# Reading substitutions in a nanobody against CheW

Target, the purine-binding chemotaxis protein CheW from a Polyangiaceae bacterium: MTRAIGTPKRRSRLRHDPDRSLVGFIVADVHYAVRIETVREIIVPVPLAQLPHLPAAVAGVADHRGDVIPVIDLRKRFGAPEGEPSSRTKWILIRTPGGDLGLAVDSITDVFGTAGQPIRSAPNVDGAMEGVVLGVTSYEDSMVFVLDTSAFDGVVSAVDGGQKPNWKGEY

Starting nanobody: DVQLQASGGGSVQAGGSLRLSCVASQNDFNARAVGWYRQVPGSQRERVALIILKYTQYAGSVEGRFTISRDNAKNSIYLQMNNLKPEDSAVYYCRALETSGYWGQGTQVTVSS

Co-folded model of the target and the binder:
Amino acid sequence: MTRAIGTPKRRSRLRHDPDRSLVGFIVADVHYAVRIETVREIIVPVPLAQLPHLPAAVAGVADHRGDVIPVIDLRKRFGAPEGEPSSRTKWILIRTPGGDLGLAVDSITDVFGTAGQPIRSAPNVDGAMEGVVLGVTSYEDSMVFVLDTSAFDGVVSAVDGGQKPNWKGEY
Amino acid sequence: DVQLQASGGGSVQAGGSLRLSCVASQNDFNARAVGWYRQVPGSQRERVALIILKYTQYAGSVEGRFTISRDNAKNSIYLQMNNLKPEDSAVYYCRALETSGYWGQGTQVTVSS
């Protein structure tokens, strides 16, 4: 069975494998992905509010259906050049053990599997990406960095400020 | 593996409408991401529409004319195609992006000038 897009593919999957279903996106011309199981929603950017003492890579906080969520600027998080938002700019809302947050990305590319190949150790992952990259895979001849979404758990905690208020409707 | 089958194609005059359906071979199918693609003989398949959960995205050539939608209760994905043009003529396929790579036979759409 062929594997190219645009040609019929041979089946061979016996069961769904969560690590094999990835949502792909671009930040500063680099390809990334997150596991689809962590994705709550993909939305168009909405206005952000600032809070004091937000981590440097946090673009701000947003009200999403009554919840205050931090939004990470992945260009800043990865030390990439700043860029201007475009009509393709999206936020990928993900769930982490510490709560929900948004990832600001330049564009959504596709959803794809790893075709039974494991996600490999990422070579030369240093600096801003260390501890955030789960591994690498390939899609359509591009290297894709698969992110470990739990690595963003500390961002959610910093926004909460240590207080776990059961505040209801106080915005 | 689960196969999705596209149906609802046919012949229509330019400016007309068609609604394509994408139905799974299994009753319990619950794809979180589905793509609609089209192919003209001799060309590569083109992704026309993508739905991830509730998020939708379209090729520029069809934006504003095509609408992808999901009915989870019926395990169905639809492609509403309005204001059709002769260049929309193709075989249309749907595919669940996280669970299967099978294309199926597709459904022919033919738009007359």
């Amino acid at each position: 069975m062929t594997r190219a897009i645009g040609t019929p593919k041979r089946r061979s999957r016996l069961r769904h494998d969560p690590d094999r279903s990835l949502v792909g996106f671009i930040v500063a011309d680099v390809h990334y992905a997150v596991r689809i199981e962590t994705v709550r929603e993909i939305i168009v950017p909405v206005p952000l509010a600032q809070l004091p003492h937000l981590p440097a890579a946090v673009a701000g906080v947003a009200d999403h259906r009554g919840d205050v969520i931090p939004v990470i600027d992945l260009r800043k998080r990865f030390g990439a050049p700043e860029g201007e938002p475009s009509s393709r700019t999206k936020w990928i809302l993900i769930r982490t053990p510490g709560g929900d947050l948004g990832l600001a990305v330049d564009s959504i590319t596709d959803v794809f599997g790893t075709a039974g190949q494991p996600i490999r150790s990422a070579p030369n992952v240093d600096g801003a990406m260390e501890g955030v990259v789960l591994g690498v895979t390939s899609y359509e001849d591009s290297m894709v960095f698969v992110l470990d979404t739990s690595a963003f758990d500390g961002v959610v905690s910093a926004v909460d400020g240590g207080q776990k208020p059961n505040w209801k409707g106080e915005y | 593996d689960v196969q999705l089958q596209a149906s609802g194609g046919g012949s229509v005059q330019a400016g007309g409408s068609l609604r394509l359906s994408c139905v799974a071979s299994q009753n319990d199918f619950n794809a979180r991401a589905v793509g609609w693609y089209r192919q003209v003989p001799g060309s590569q398949r083109e992704r026309v529409a993508l739905i991830i959960l509730k998020y939708t995205q379209y090729a520029g050539s069809v934006e504003g004319r095509f609408t992808i939608s999901r009915d989870n209760a019926k395990n169905s994905i639809y492609l509403q195609m309005n204001n059709l043009k002769p260049e929309d003529s193709a075989v249309y396929y749907c595919r669940a992006l996280e669970t299967s790579g099978y294309w199926g036979q597709g459904t022919q759409v033919t738009v007359s000038s």

The site on CheW comprises strand residues Ser21, Val23, Arg40 to Ile42, Lys90 and Ile108 to Gly113, helical residues Ile36 to Thr38, and loop residues Asp19, Arg20 and Val39. Numbering is sequential along each chain, rather than by an antibody scheme.

All structures and binding effects here are computed, and none has been tested experimentally. Each mutant is built from and compared with the incumbent, the best design so far.

## Mutant 1

Problem: What does T99E do in CDR3?

Solution: It is predicted to be neutral, so the starting design stays. Thr99 rests against target His16, whereas glutamate finds no steady partner. The pose shifts, and framework Arg47 packs against target Asp110, possibly offsetting the loss.

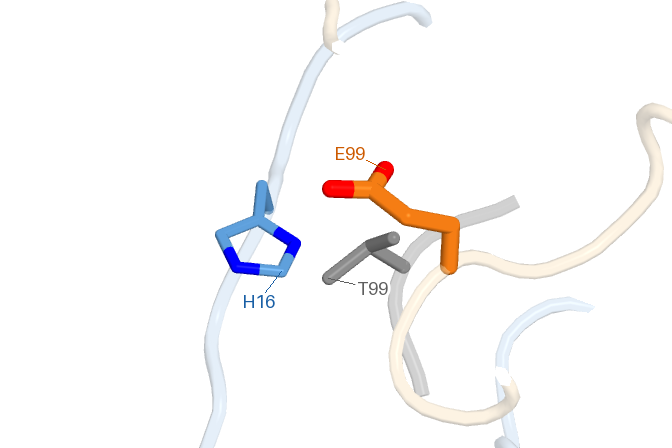
T99E near target His16, with the old side chain gray, the new one orange and target residues blue. In every panel, a dashed line is a polar contact in that particular model; only those that persist from model to model count as bonds in the text.

## Mutant 2

Problem: How does R32K in CDR1 fare?

Solution: It is expected to enhance affinity and becomes the incumbent. Both side chains lie against target Ile36, but the pose moves. Binder Tyr37 gains a hydrogen bond to target Asp110, while binder Arg47 packs on Asp110 and forms a salt bridge with target Glu140. Binder Glu98 loses its packing on target Ser21. The benefit may come from this repositioning.

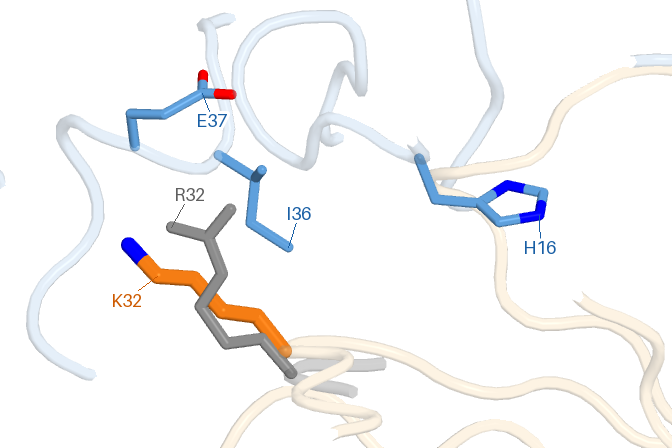
R32K beside target His16, Ile36 and Glu37.

## Mutant 3

Problem: What follows from G101S in CDR3?

Solution: The substitution is predicted to be beneficial and is kept. Neither residue touches the target steadily, so contacts do not explain the gain. Serine might restrain a loop that glycine leaves flexible.

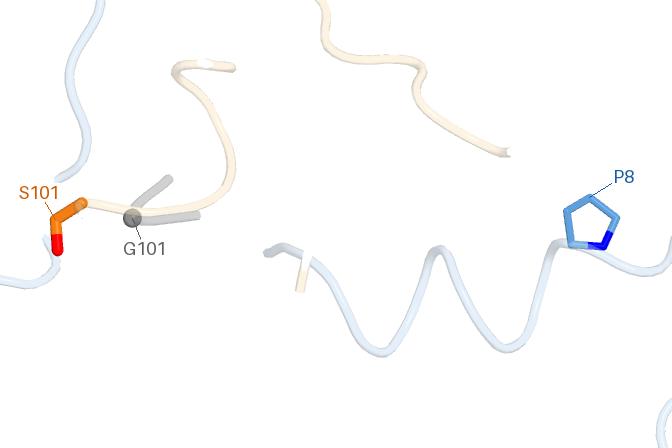
G101S with target Pro8.

## Mutant 4

Problem: Does an aromatic ring in CDR3, from T99Y, change matters?

Solution: No appreciable change in affinity is expected, and Thr99 stays. Threonine now only grazes target His16, and tyrosine only grazes target Asp19. Together with T99E, this suggests that the side chain contributes little.

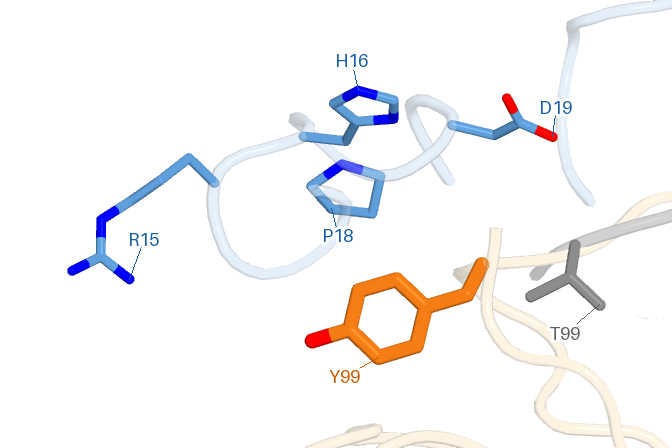
T99Y near target Arg15, His16, Pro18 and Asp19.

## Mutant 5

Problem: What is the effect of I52L in CDR2?

Solution: It is expected to reduce affinity sharply and is dropped. Leucine keeps isoleucine's hydrophobic contacts with target Val23, Ile42 and Val111, and adds Ile36. The pose shifts: binder Lys32 gains hydrogen bonds to the target backbone, while binder Tyr37 loses its bond to target Asp110. These contacts do not readily explain so large a setback.

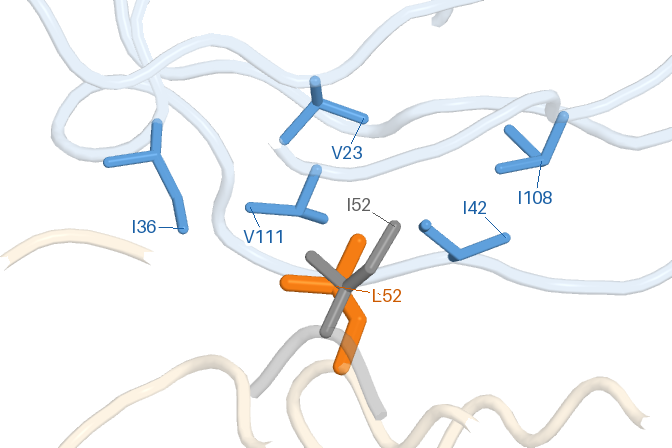
I52L among target Val23, Ile36, Ile42, Ile108 and Val111.

## Mutant 6

Problem: How does the polar ring introduced by L97H fare in CDR3?

Solution: The prediction is neutral, leaving the incumbent in place. Histidine retains leucine's packing on target Val111 and hydrogen-bonds to that residue's backbone, while its own backbone bonds to target Ser21. Binder Ile52 loses contact with target Val23. The new bonds may only repay the cost of taking polar groups out of water.

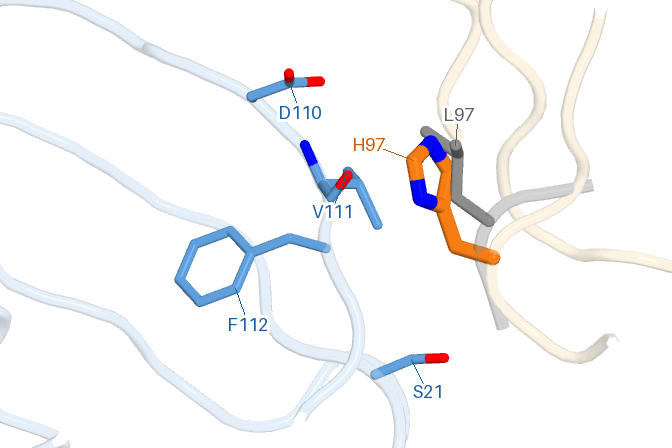
L97H beside target Ser21, Asp110, Val111 and Phe112.

## Mutant 7

Problem: What happens when E98A shortens a CDR3 side chain?

Solution: Predicted affinity is about the same, and Glu98 remains. Glutamate's packing on target Ser21 and Ile36 gives way to a hydrogen bond from alanine's backbone to Ser21, and binder Leu97 reaches target Phe112. The acidic side chain appears dispensable.

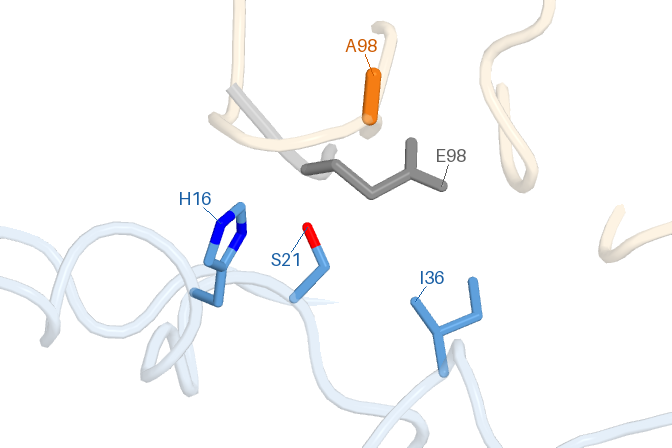
E98A near target His16, Ser21 and Ile36.

## Mutant 8

Problem: What do A33Y in CDR1 and Y55V in CDR2 do together?

Solution: The pair is predicted to be strongly deleterious and is discarded. In the incumbent, Ala33 sits against target Val111, and Tyr55 against target Ile42, Lys90 and Ile108. The mutant cannot be placed on CheW with confidence. Crowding at 33 or lost packing at 55 could be responsible, but the two cannot be separated.

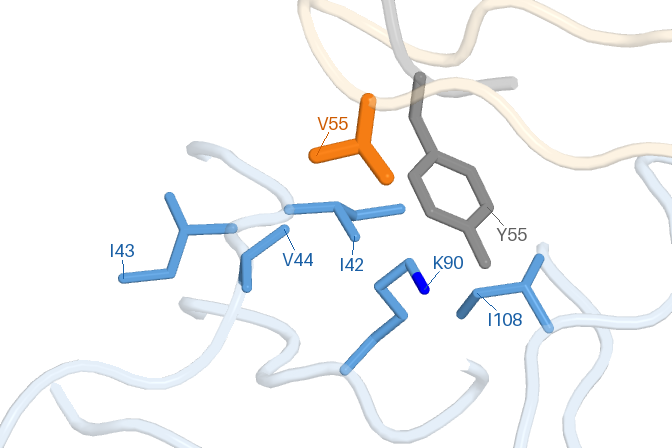
Y55V with target Ile42, Ile43, Val44, Lys90 and Ile108.

## Mutant 9

Problem: How does CDR2 respond to Y55F with Q57Y?

Solution: A large reduction in affinity is expected, so neither is kept. Again no reliable pose emerges. Phenylalanine lacks the hydroxyl of Tyr55, which lies against target Ile42, Lys90 and Ile108, and a bulky ring replaces Gln57, which hydrogen-bonds to the backbone of target Ile108. Either change might be at fault.

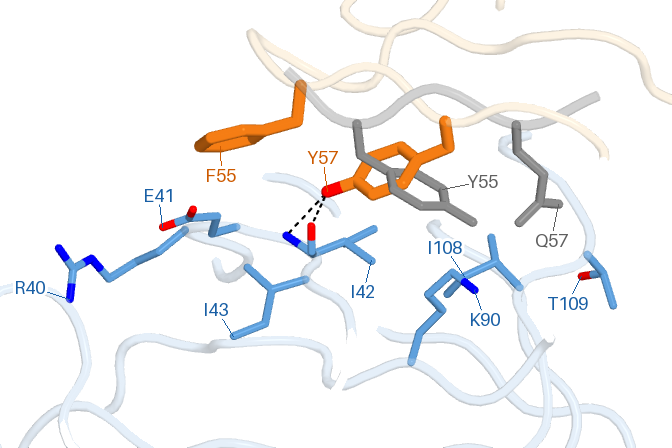
Y55F and Q57Y near target Ile42, Lys90, Ile108 and Thr109.

## Mutant 10

Problem: What does L50M do in CDR2?

Solution: It is predicted to be highly deleterious, and Leu50 stays. Both residues pack on target Asp110. Binder Leu97 gains contact with target Phe112, and binder Ile52 loses target Val23. These small changes leave the penalty largely unexplained, though compact, branched leucine may fit better than a longer, flexible chain.

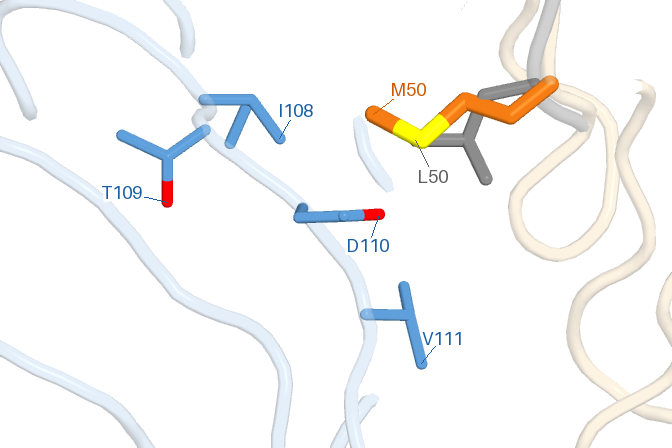
L50M beside target Ile108 to Val111, with the old binder laid onto the new pose.

## Mutant 11

Problem: How does the nonpolar ring introduced by L97F fare in CDR3?

Solution: Affinity is expected to improve, making this the incumbent. Leucine packs on target Val111 alone, whereas phenylalanine also covers Ser21 and Phe112. In the shifted pose, binder Lys32 hydrogen-bonds to the backbone of target Glu37 and Val39, and binder Leu50 reaches Val111, although binder Tyr37 loses its bond to target Asp110. Given histidine's neutral result, broader hydrophobic coverage is a plausible explanation.

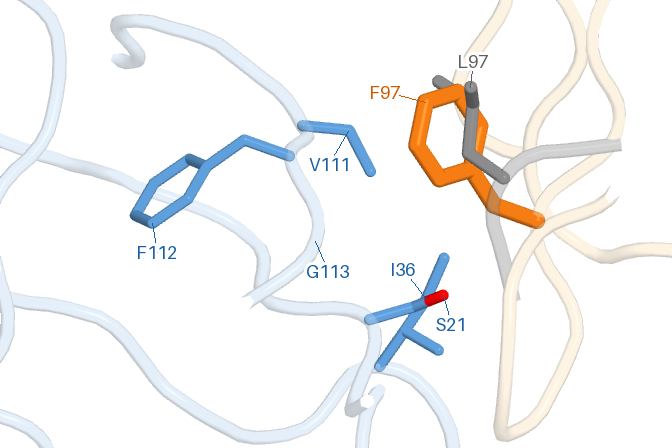
L97F near target Ser21, Val111 and Phe112, with the old binder laid onto the new pose.

## Mutant 12

Problem: What follows from Q57S in CDR2?

Solution: It is predicted to be neutral and is not adopted. Glutamine hydrogen-bonds to the backbone of target Ile108 and Thr109, while the shorter serine makes no lasting contact. Those bonds apparently add little, perhaps because water can replace them.

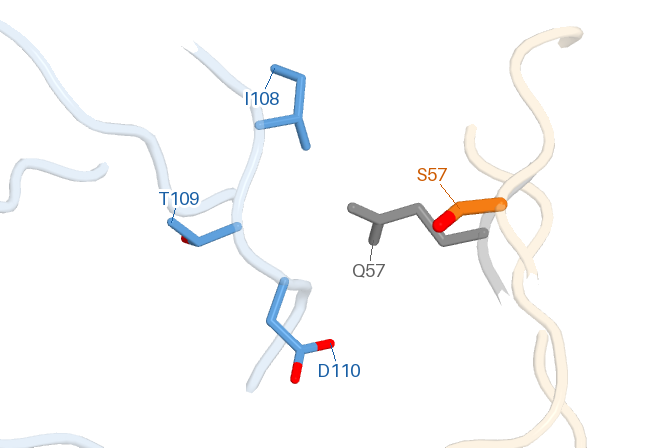
Q57S beside target Ile108, Thr109 and Asp110.

## Mutant 13

Problem: Does E98H in CDR3 alter the picture?

Solution: Affinity is expected to hold steady, and the incumbent stands. Both residues hydrogen-bond to target Ser21 through their own backbone, which may explain why histidine, like alanine, is tolerated.

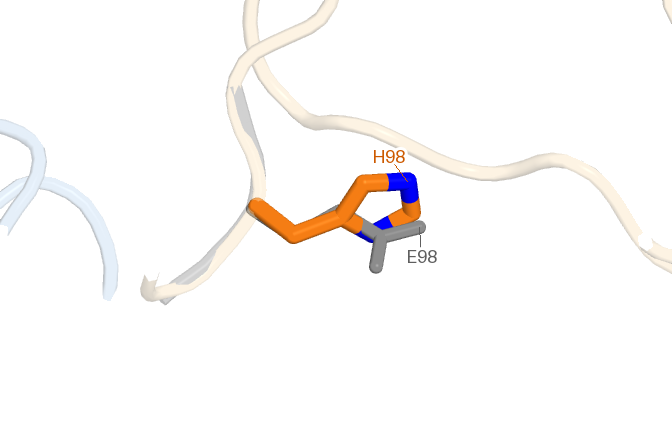
E98H, with no target residue close enough to be drawn.

## Mutant 14

Problem: What results from combining K32Y in CDR1 with L50Y in CDR2?

Solution: The combination is expected to reduce affinity greatly and is set aside. Tyr32 packs on target Leu14 and Ile36 but lacks lysine's bonds to the backbone of Glu37 and Val39. Tyr50 trades packing on target Asp110 and Val111 for hydrogen bonds to them.

As the pose shifts, binder Arg95 gains a salt bridge with Asp110 and a bond to Val111's backbone. However, binder Leu53, Gln57 and Thr99 lose contacts with target Arg40, Thr109 and Ser21, respectively. The rings may disturb the overall fit, though neither can be blamed alone.

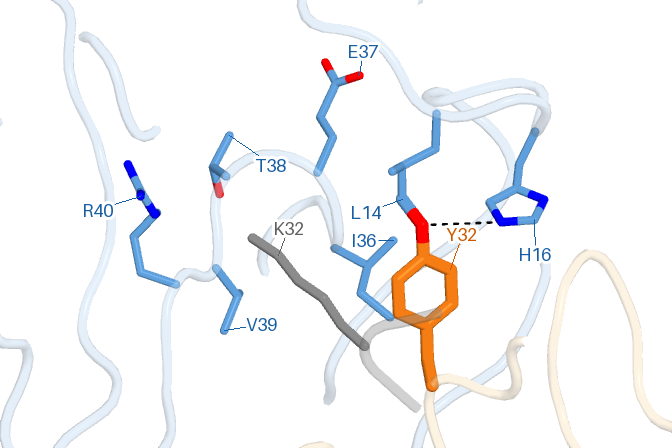
K32Y near target Leu14, Ile36, Glu37 and Val39.

## Mutant 15

Problem: What do I52L and K54S do together in CDR2?

Solution: They are predicted to be beneficial, and both are kept. Leu52 touches target Val23, Ile42 and Val111, just as isoleucine does. Ser54 removes a positive charge near target Arg65 and hydrogen-bonds to the backbone of target Ile42. Relief of repulsion is a plausible contributor, but K54S is never tested alone. The binder also now carries Phe97, absent when I52L fared poorly, so leucine's effect may depend on its surroundings.

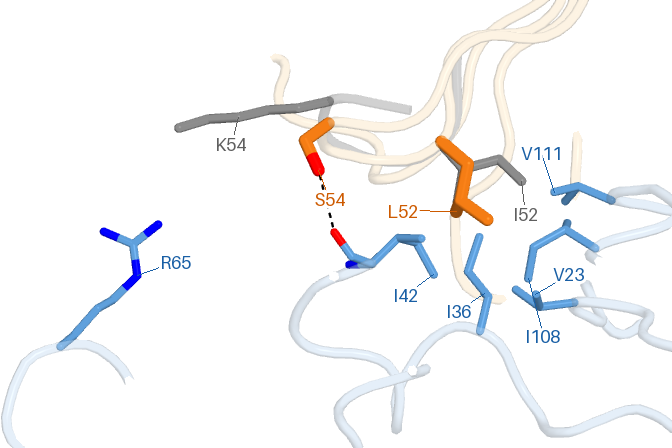
I52L and K54S with target Val23, Ile42, Arg65 and Val111.

## Mutant 16

Problem: What does the hydroxyl added by A33S do in CDR1?

Solution: A neutral effect is predicted, so Ala33 remains. Serine packs on target Val111 as alanine does and gains no hydrogen bond to the target. Either small residue seems to fit.

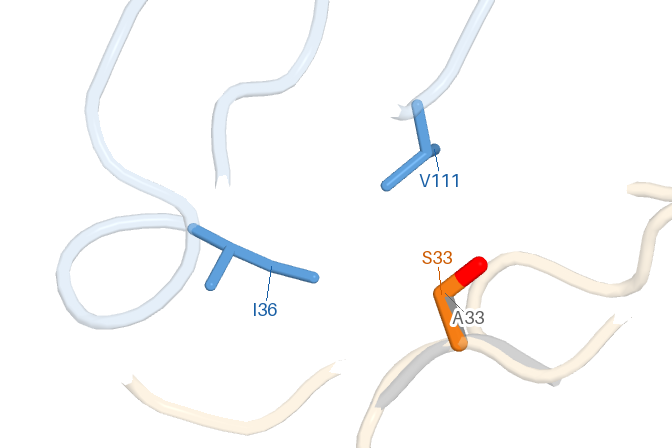
A33S beside target Ile36 and Val111.

## What the target favors

The best design is mutant 15, carrying R32K, I52L, K54S, L97F and G101S. Its interface is modeled with confidence, and it is predicted to bind far better than the start.

Final sequence: DVQLQASGGGSVQAGGSLRLSCVASQNDFNAKAVGWYRQVPGSQRERVALILLSYTQYAGSVEGRFTISRDNAKNSIYLQMNNLKPEDSAVYYCRAFETSSYWGQGTQVTVSS

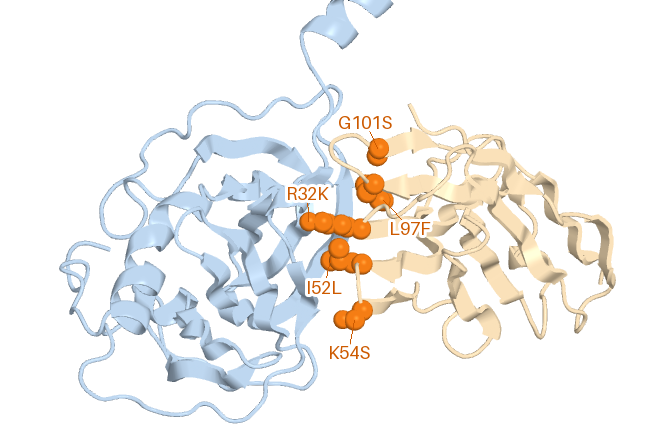
The final complex, with the target pale blue, the binder pale orange and side chains that differ from the start as orange spheres.

The predictions favor hydrophobic coverage around target Val111, supplied by a small residue at binder position 33, leucine at 50, an aliphatic residue at 52 and phenylalanine at 97. Binder Leu53 extends the packing over target Val39 to Glu41, and Tyr55 covers target Ile42, Lys90 and Ile108.

Around this core, the models favor binder Lys32 bonding to the backbone of target Ile36, Glu37 and Val39, and retain the salt bridge from binder Arg47 to target Asp110. Small, uncharged Ser54 appears to suit the region near target Arg65, at least alongside Leu52. Binder residues 98 to 101 meet target Asp19 and Ser21, largely through backbone hydrogen bonds. Serine is preferred to glycine at 101, while the side chains at 98 and 99 seem to matter little.

The predictions argue against methionine at 50, I52L without its later companions, and the pairs A33Y with Y55V, Y55F with Q57Y, and K32Y with L50Y. They favor preserving the fit around Val111 over simply adding hydrogen bonds.